# A nanobody against a MerR family regulator

The target is a MerR family transcriptional regulator from Limosilactobacillus reuteri.

Target sequence: MYTTGQLAQKCNVSIRTIQYYDRRGLLHAKRTENGLRHYNDQDLKQLQEILIYKQLGFNLKDIQQIINDTDNNTLKSLIVNQRRKIKQEIKDASEQLASLSQLETFLNKHSDFPGNISGGL

Starting nanobody, numbered sequentially along the chain: QVQLVESGGGLVQAGGSLRLSCAASGSFRAGATMGWYRQAPGKQRELVAAINFLGNTNYADSVKGRFTLSRDNAKNTVYLQMNSLKPEDTAVYYCNVGSSPDYWGQGTQVTVSS

Structure prediction before any mutation:
């Protein structure tokens, strides 16, 4: 059995992250007779799984659906959309990179201009 | 049901190398870790190495730099490359799928002679 702090340390996340996932229903703390929160080994394995999908860029709503499924069928259906989202992010990042290259070219062309020197600006 | 087929154990001289493999068949959660535990006579079973689907690894301190765990997701197979073997590495090595419930292989003996 793990306290919230022990669970956070084992998974290298903050205590606030554990509490946030509990509020969102991704984790379910059990209570001792004294009302203290504790987590079992199944909760640890579930948290480890949540962190995998977080690393893959799934939002928490989708992660909730994945972890609530008893097998991999929800994951299979959501991967199609997640792949599409990531492909769009790659496209957007490529456009940003191209814009930065254009800006760098502009700056290099204008680095020899005496305008900043002559203007004293 | 998940079945784990281990191979690659045996006898080797100190300083030698072995490569363990474990193929998982059946249906288990994609988010489960796979890895290796070992148990020497009179000792508790201990983690050697674990790897998740993304390739993130965790090694016991005693094997870091000597052992390398890799995972072939297409084959559901993990490989433990064991280099610079020491007599203290002698144990039964168990493949594990760390789901709920856990799945365990039958174990393969690794013996390192001095």
């Amino acid at each position: 059995m793990y306290t919230t702090g022990q669970l956070a340390q084992k998974c290298n996340v903050s205590i606030r992250t554990i509490q946030y996932y509990d509020r969102r229903g991704l984790l379910h703390a059990k209570r001792t007779e004294n009302g203290l929160r504790h987590y079992n080994d199944q909760d640890l394995k579930q948290l480890q799984e949540i962190l995998i999908y977080k690393q893959l860029g799934f939002n928490l709503k989708d992660i909730q659906q994945i972890i609530n499924d008893t097998d991999n069928n929800t994951l299979k259906s959501l991967i199609v959309n997640q792949r599409r989202k990531i492909k769009q992010e790659i496209k957007d990042a490529s456009e940003q990179l191209a814009s930065l290259s254009q800006l760098e070219t502009f700056l290099n062309k204008h680095s020899d201009f005496p305008g900043n020197i002559s203007g004293g600006l | 049901q998940v079945q784990l087929v281990e191979s690659g154990g045996g006898l080797v001289q100190a300083g030698g190398s072995l490569r363990l493999s474990c193929a998982a068949s059946g249906s288990f959660r994609a988010g489960a870790t796979m890895g290796w535990y070992r148990q020497a006579p009179g000792k508790q079973r201990e983690l050697v190495a674990a790897i998740n689907f993304l390739g993130n690894t965790n090694y016991a301190d005693s094997v870091k730099g000597r052992f390398t765990l890799s995972r072939d997701n297409a084959k559901n197979t993990v490989y433990l490359q064991m280099n610079s073997l020491k007599p203290e590495d002698t144990a039964v090595y168990y493949c594990n799928v760390g789901s709920s419930p856990d799945y365990w292989g039958q174990g393969t003996q690794v013996t390192v002679s001095s």

All structures and binding outcomes here come from computation, not from experiment.

## The CDR1 loop

Problem: Nanobody F28 hydrogen-bonds to target N72 through its backbone. What does the edit F28S do?

Solution: The mutant is predicted to bind far more weakly, and no reliable complex emerges. Serine could make the same backbone bond, so the missing ring may be needed to shape the loop.

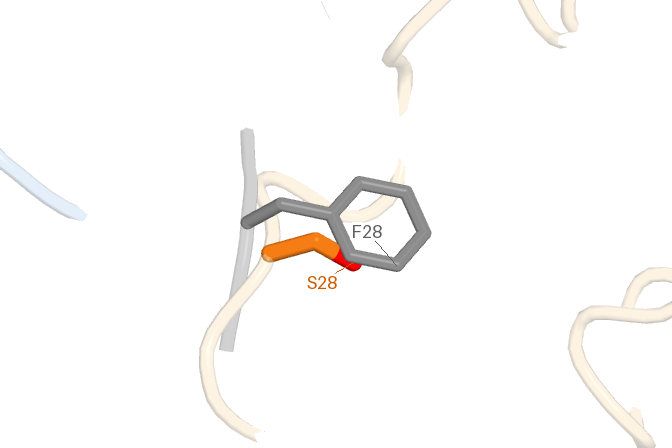
F28S on the earlier pose, old side chain gray and new orange, with no target residue (otherwise blue) near enough to draw. The close-ups each come from a single predicted structure, whose polar contacts are dashed; the text goes by what most predictions agree on, which may be fewer bonds.

Problem: Nanobody G31 only grazes target E49, I52 and Y53. How does G31R fare?

Solution: It ranks far lower, and its placement is uncertain. Arginine could in principle pair with E49, but its long, charged side chain may not fit here.

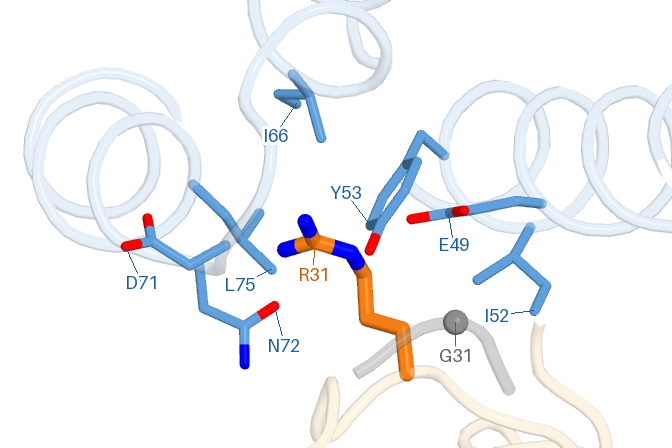
G31R on the earlier pose, among target residues including E49, I52 and Y53.

Problem: The backbone of nanobody A30 also bonds to target N72. What follows from A30L?

Solution: Predicted affinity decreases sharply, with no dependable binding mode. Leucine's branched side chain may crowd the loop against the target.

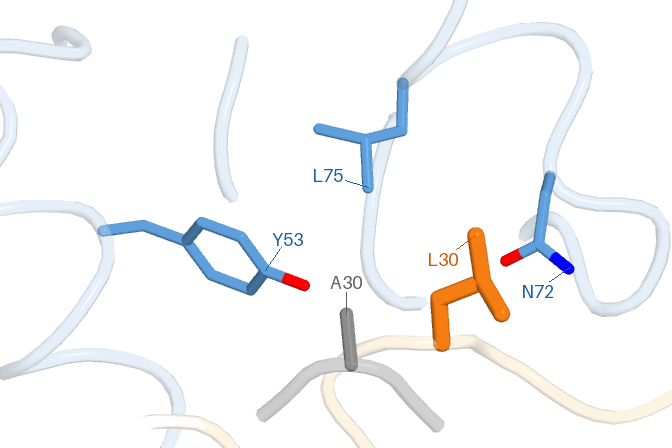
A30L with target Y53, N72 and L75.

Problem: Back at F28, with its backbone bond to target N72, how does F28W compare?

Solution: It comes out behind in the prediction. The N72 bond survives and nanobody F53 now touches target I52, but nanobody R29 loses its bond to the target I66 backbone. The larger ring may shift the loop. The starting design remains the current lead.

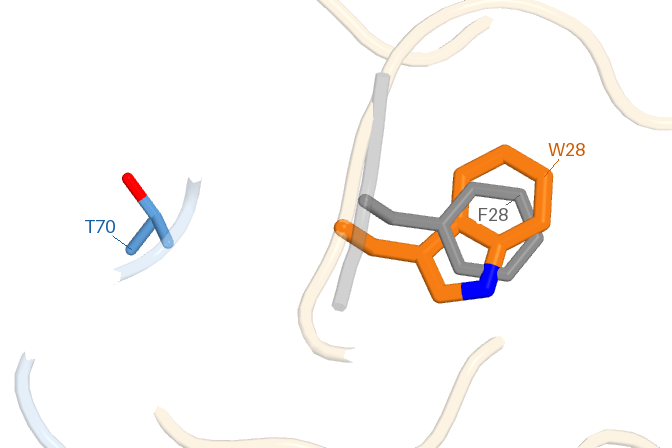
F28W near target T70, with the old binder laid onto the new pose.

## CDR3 and CDR1

Problem: In CDR3, the backbone of S99 hydrogen-bonds to target K45. What is the effect of S99R?

Solution: The mutant is predicted to bind more tightly and becomes the current lead. R99 lies along target K45, Q46 and E49, forms a salt bridge with E49, and hydrogen-bonds to Q46 and the I67 backbone. Nanobody N96 and G98 gain bonds to target K45, and S100 to target Q42, while nanobody R29 gives up its E49 salt bridge and I66 bond. Arginine's reach and charge probably suit this polar stretch of helix.

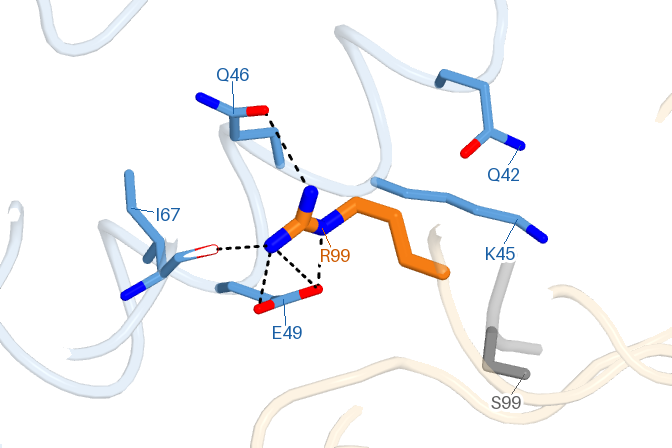
S99R with target Q42, K45, Q46, E49 and I67.

Problem: A32 in CDR1 makes only faint contact with target E49. What does A32H change?

Solution: Predicted affinity is about the same, so the edit is not kept. Histidine also just brushes E49. The backbone bond to target Y53 passes from nanobody G31 to A30, while A30 gains contact with target N72 and nanobody T33 with target K45. The loop seems to adjust without net benefit.

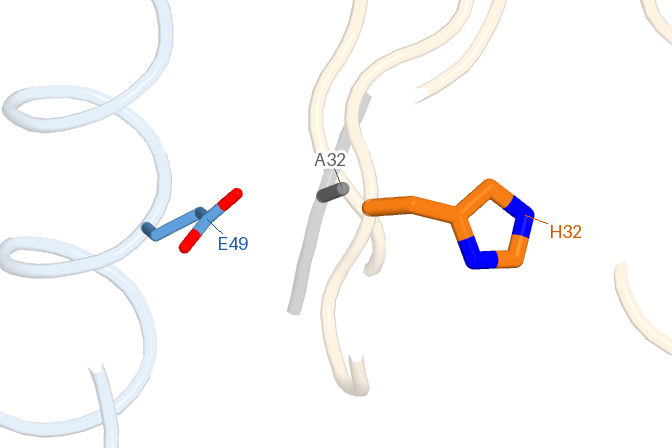
A32H beside target E49.

Problem: In the current lead, F28 still bonds through its backbone to target N72. How does F28Y rank?

Solution: It ranks level and is not carried forward. The bond is unchanged. Given the serine and tryptophan results, a single aromatic ring seems to be the preferred size.

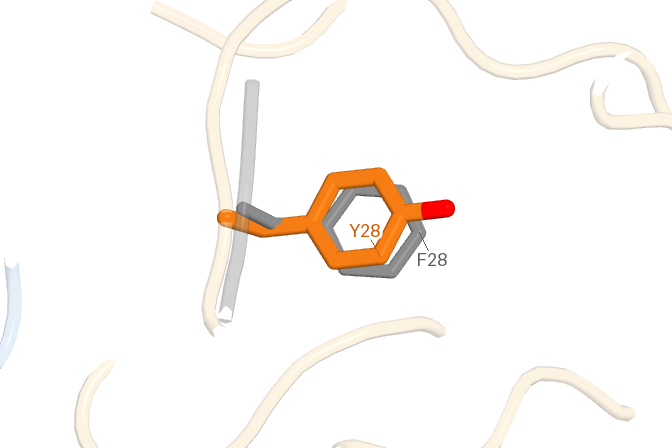
F28Y, with no target residue close enough to draw.

Problem: G98 in CDR3 makes a backbone hydrogen bond to target K45. What happens with G98D?

Solution: The mutant falls far behind in the prediction and cannot be placed reliably. Aspartate may be repelled by nearby target E49, or the loop may need glycine's flexibility.

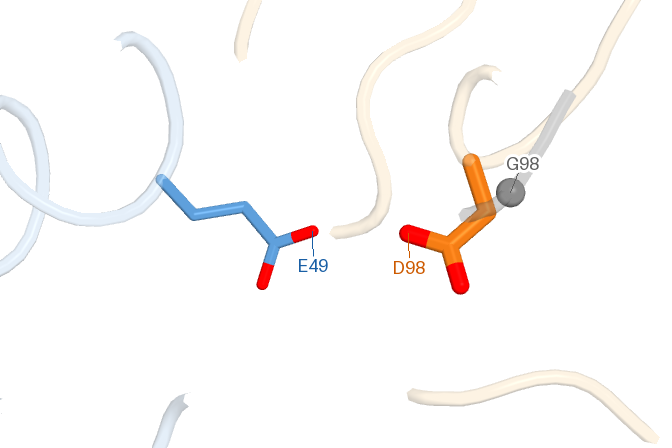
G98D on the earlier pose, beside target E49.

## Side chains facing the target's helices

Problem: L54 in CDR2 rests against target I52, Q55 and L56. What does L54Q do?

Solution: Predicted binding is much weaker, and no convincing complex forms. A polar amide is probably a poor substitute for leucine on this largely hydrophobic patch.

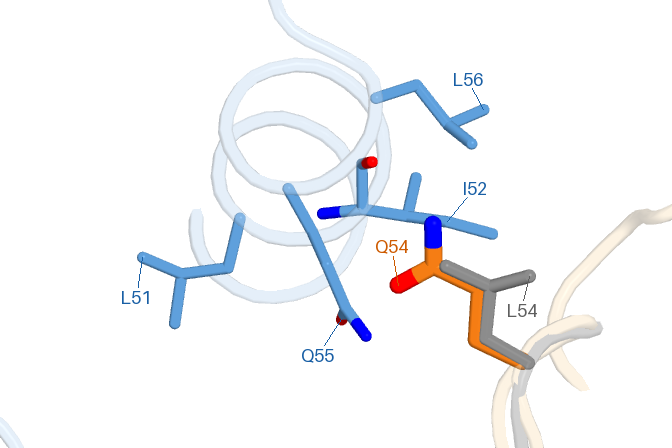
L54Q on the earlier pose, with target L51, I52, Q55 and L56.

Problem: Nanobody A32 sits at the edge of contact with target E49. How does A32S fare?

Solution: Its rank hardly moves, and alanine stays. Serine hydrogen-bonds to E49, but nanobody L54 loses touch with target L56. The changes may offset each other.

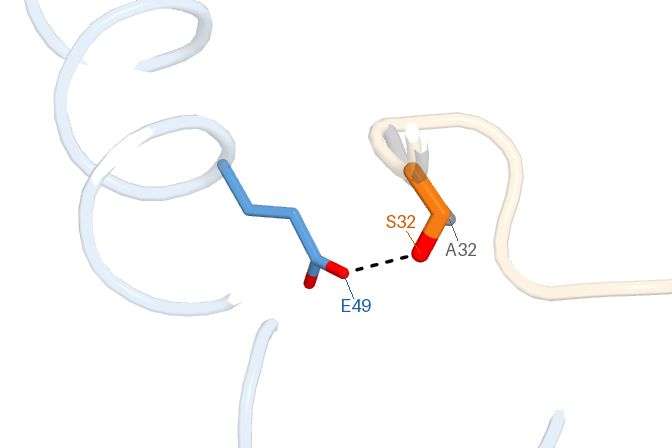
A32S beside target E49.

Problem: T33 in CDR1 leans on target Q48. What comes of T33N?

Solution: The prediction is essentially a tie, so threonine remains. Asparagine hydrogen-bonds to Q48, while nanobody R99 fits less closely against target E49. A new hydrogen bond may gain little when both partners could otherwise bond to water.

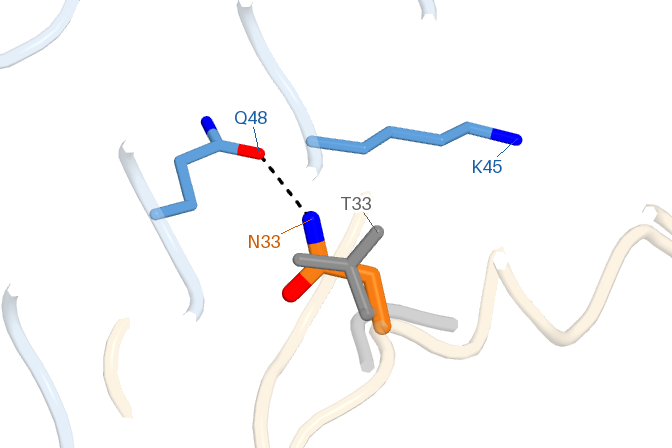
T33N with target K45 and Q48.

Problem: S100 in CDR3 hydrogen-bonds to target Q42. What is the effect of S100T?

Solution: Predicted affinity holds steady, and the edit is set aside. Threonine keeps the bond and adds another from its backbone to Q42. Either small hydroxyl side chain appears adequate.

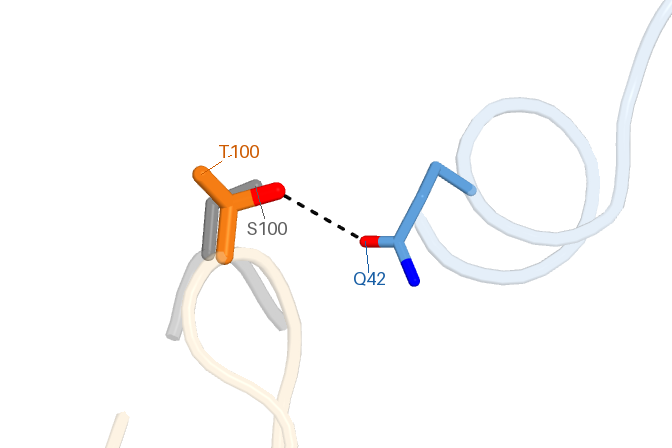
S100T beside target Q42.

## CDR2 and its surroundings

Problem: A50 in CDR2 scarcely reaches target Q48. What does A50L change?

Solution: Predicted affinity increases, and this mutant, S99R+A50L, becomes the current lead. Leucine settles against target L44 and K45. Nanobody T33 gains contact with K45, and framework Y37 touches and hydrogen-bonds to target D41. Nanobody L54 loses contact with target L56, and N56 its bond to target Q55. Leucine probably fills a gap beside L44 and the hydrocarbon stem of K45.

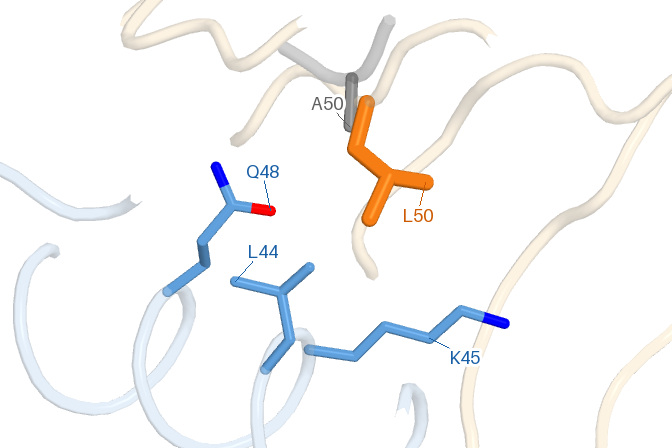
A50L with target L44, K45 and Q48.

Problem: N58 in CDR2 touches target K10 and L44 and hydrogen-bonds to target Q48. How does N58L compare?

Solution: It comes out even in the prediction and is not adopted. Leucine lies against L44 and Q48, without the hydrogen bond or K10 contact. Nanobody T33 gains contact with target Q48, and Y37 with target K45. Nonpolar contact seems to compensate for the lost bond.

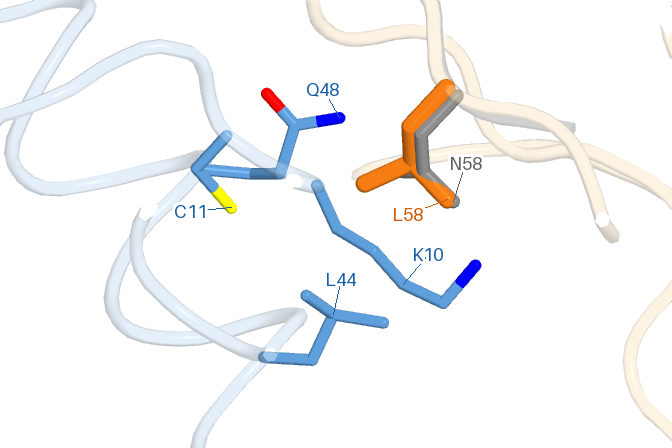
N58L with target K10, C11, L44 and Q48.

Problem: With L50 in place, nanobody F28 retains its backbone bond to target N72. What does F28Y do in this setting?

Solution: Again the rank is about the same, and phenylalanine stays. The bond persists, with added contacts from nanobody T33 to target Q48 and from R99 to target Q42. The extra hydroxyl apparently finds no partner on the target.

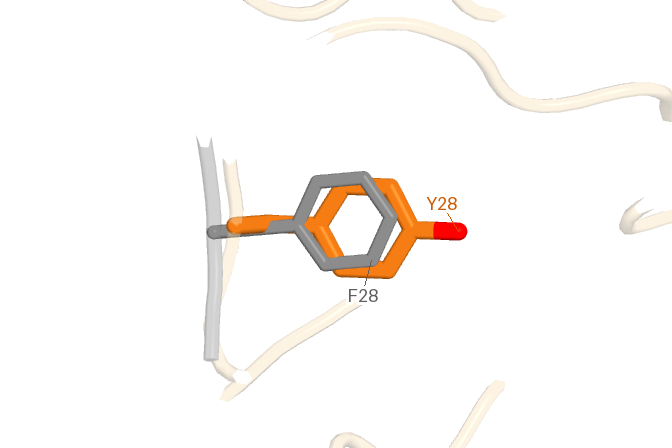
F28Y in this background, with no target residue near enough to draw.

Problem: Nanobody L54 now contacts target I52 and Q55. What follows from L54D?

Solution: The mutant is predicted to bind much more weakly. Aspartate touches only I52, and nanobody N52, N56 and N58 all lose their hydrogen bonds to target Q48. As with glutamine, a polar group seems ill suited to this patch, and here the disturbance spreads along CDR2.

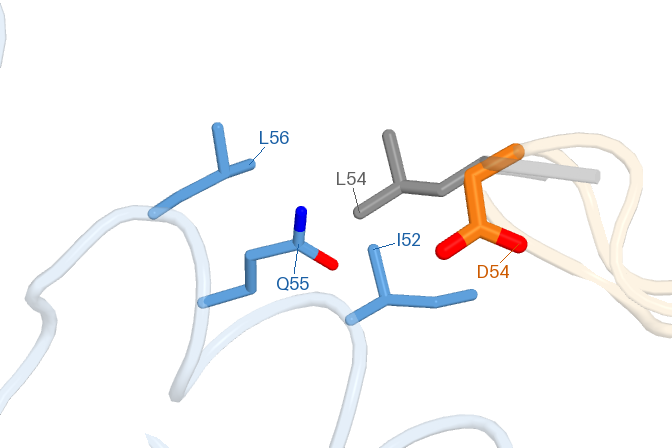
L54D with target I52, Q55 and L56.

## Around target E49 and K45

Problem: G31 in CDR1 lightly brushes target E49, I52 and Y53. How does G31H fare?

Solution: Predicted affinity shows no clear change, so glycine is retained. Histidine nestles against target E49, Y53, I66 and I67 and hydrogen-bonds to Y53. Nanobody R29 gains contact with target T70 and D71, and N56 regains its bond to target Q55, but R99 loses its bond to the target I67 backbone, perhaps cancelling the gains. There is room for a side chain, so arginine's length or charge may have been the trouble, although it was tried in a different background.

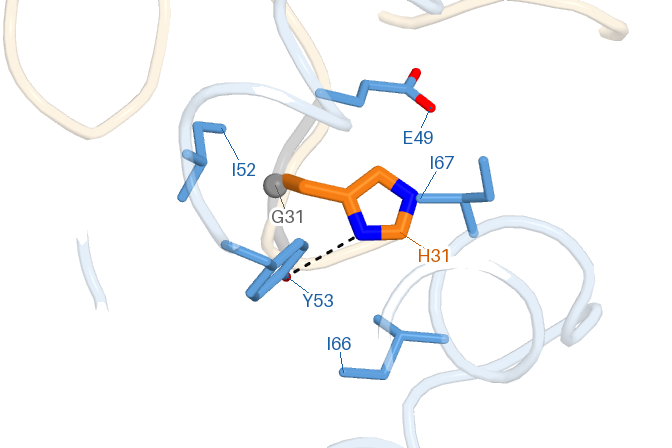
G31H with target E49, I52, Y53, I66 and I67.

Problem: N96, at the base of CDR3, hydrogen-bonds to target K45. What is the effect of N96S?

Solution: It ranks far lower, with no trustworthy placement on the target, and is discarded. Serine may be too short to reach K45 or to support the loop.

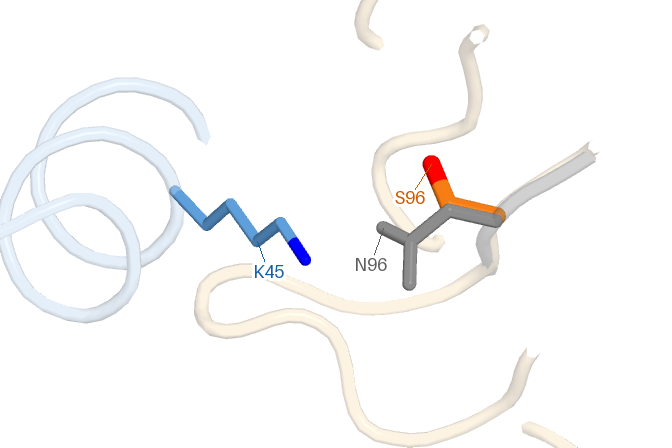
N96S on the earlier pose, beside target K45.

## The whole interface

The best design overall is S99R+A50L. It ranks far higher than the starting nanobody, and its predicted interface is moderately confident.

Final sequence: QVQLVESGGGLVQAGGSLRLSCAASGSFRAGATMGWYRQAPGKQRELVALINFLGNTNYADSVKGRFTLSRDNAKNTVYLQMNSLKPEDTAVYYCNVGRSPDYWGQGTQVTVSS

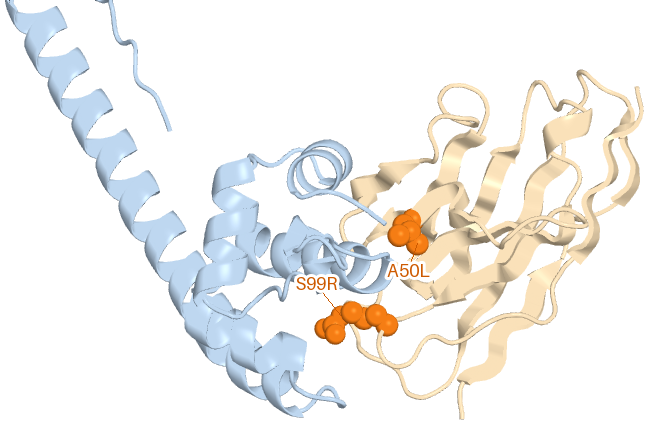
The final complex, target pale blue and nanobody pale orange, with the changed side chains as orange spheres.

## What this target wants from a binder

The predictions favor a binder that follows the target helix from D41 to Q55. Around target K45, they favor polar partners in CDR3: N96, the backbone of G98 and a salt bridge from D102. Arginine at nanobody position 99 supplies the length and charge to reach target Q46, E49 and I67.

In CDR2, they favor leucine at position 50 against target L44 and K45, and at position 54 against target I52 and Q55, with nanobody N52, N56 and N58 bonding to target Q48. In CDR1, whose backbone holds target N72, they favor phenylalanine or tyrosine at position 28 and alanine over leucine at 30.

On the nanobody, the predictions argue against polar or acidic replacements at 54, aspartate at 98, serine at 96, arginine at 31, and serine or tryptophan at 28. The substitutions tried at 32, 33, 58 and 100, like histidine at 31, are tolerated without predicted gain, so an added contact needs weighing against what shifts elsewhere.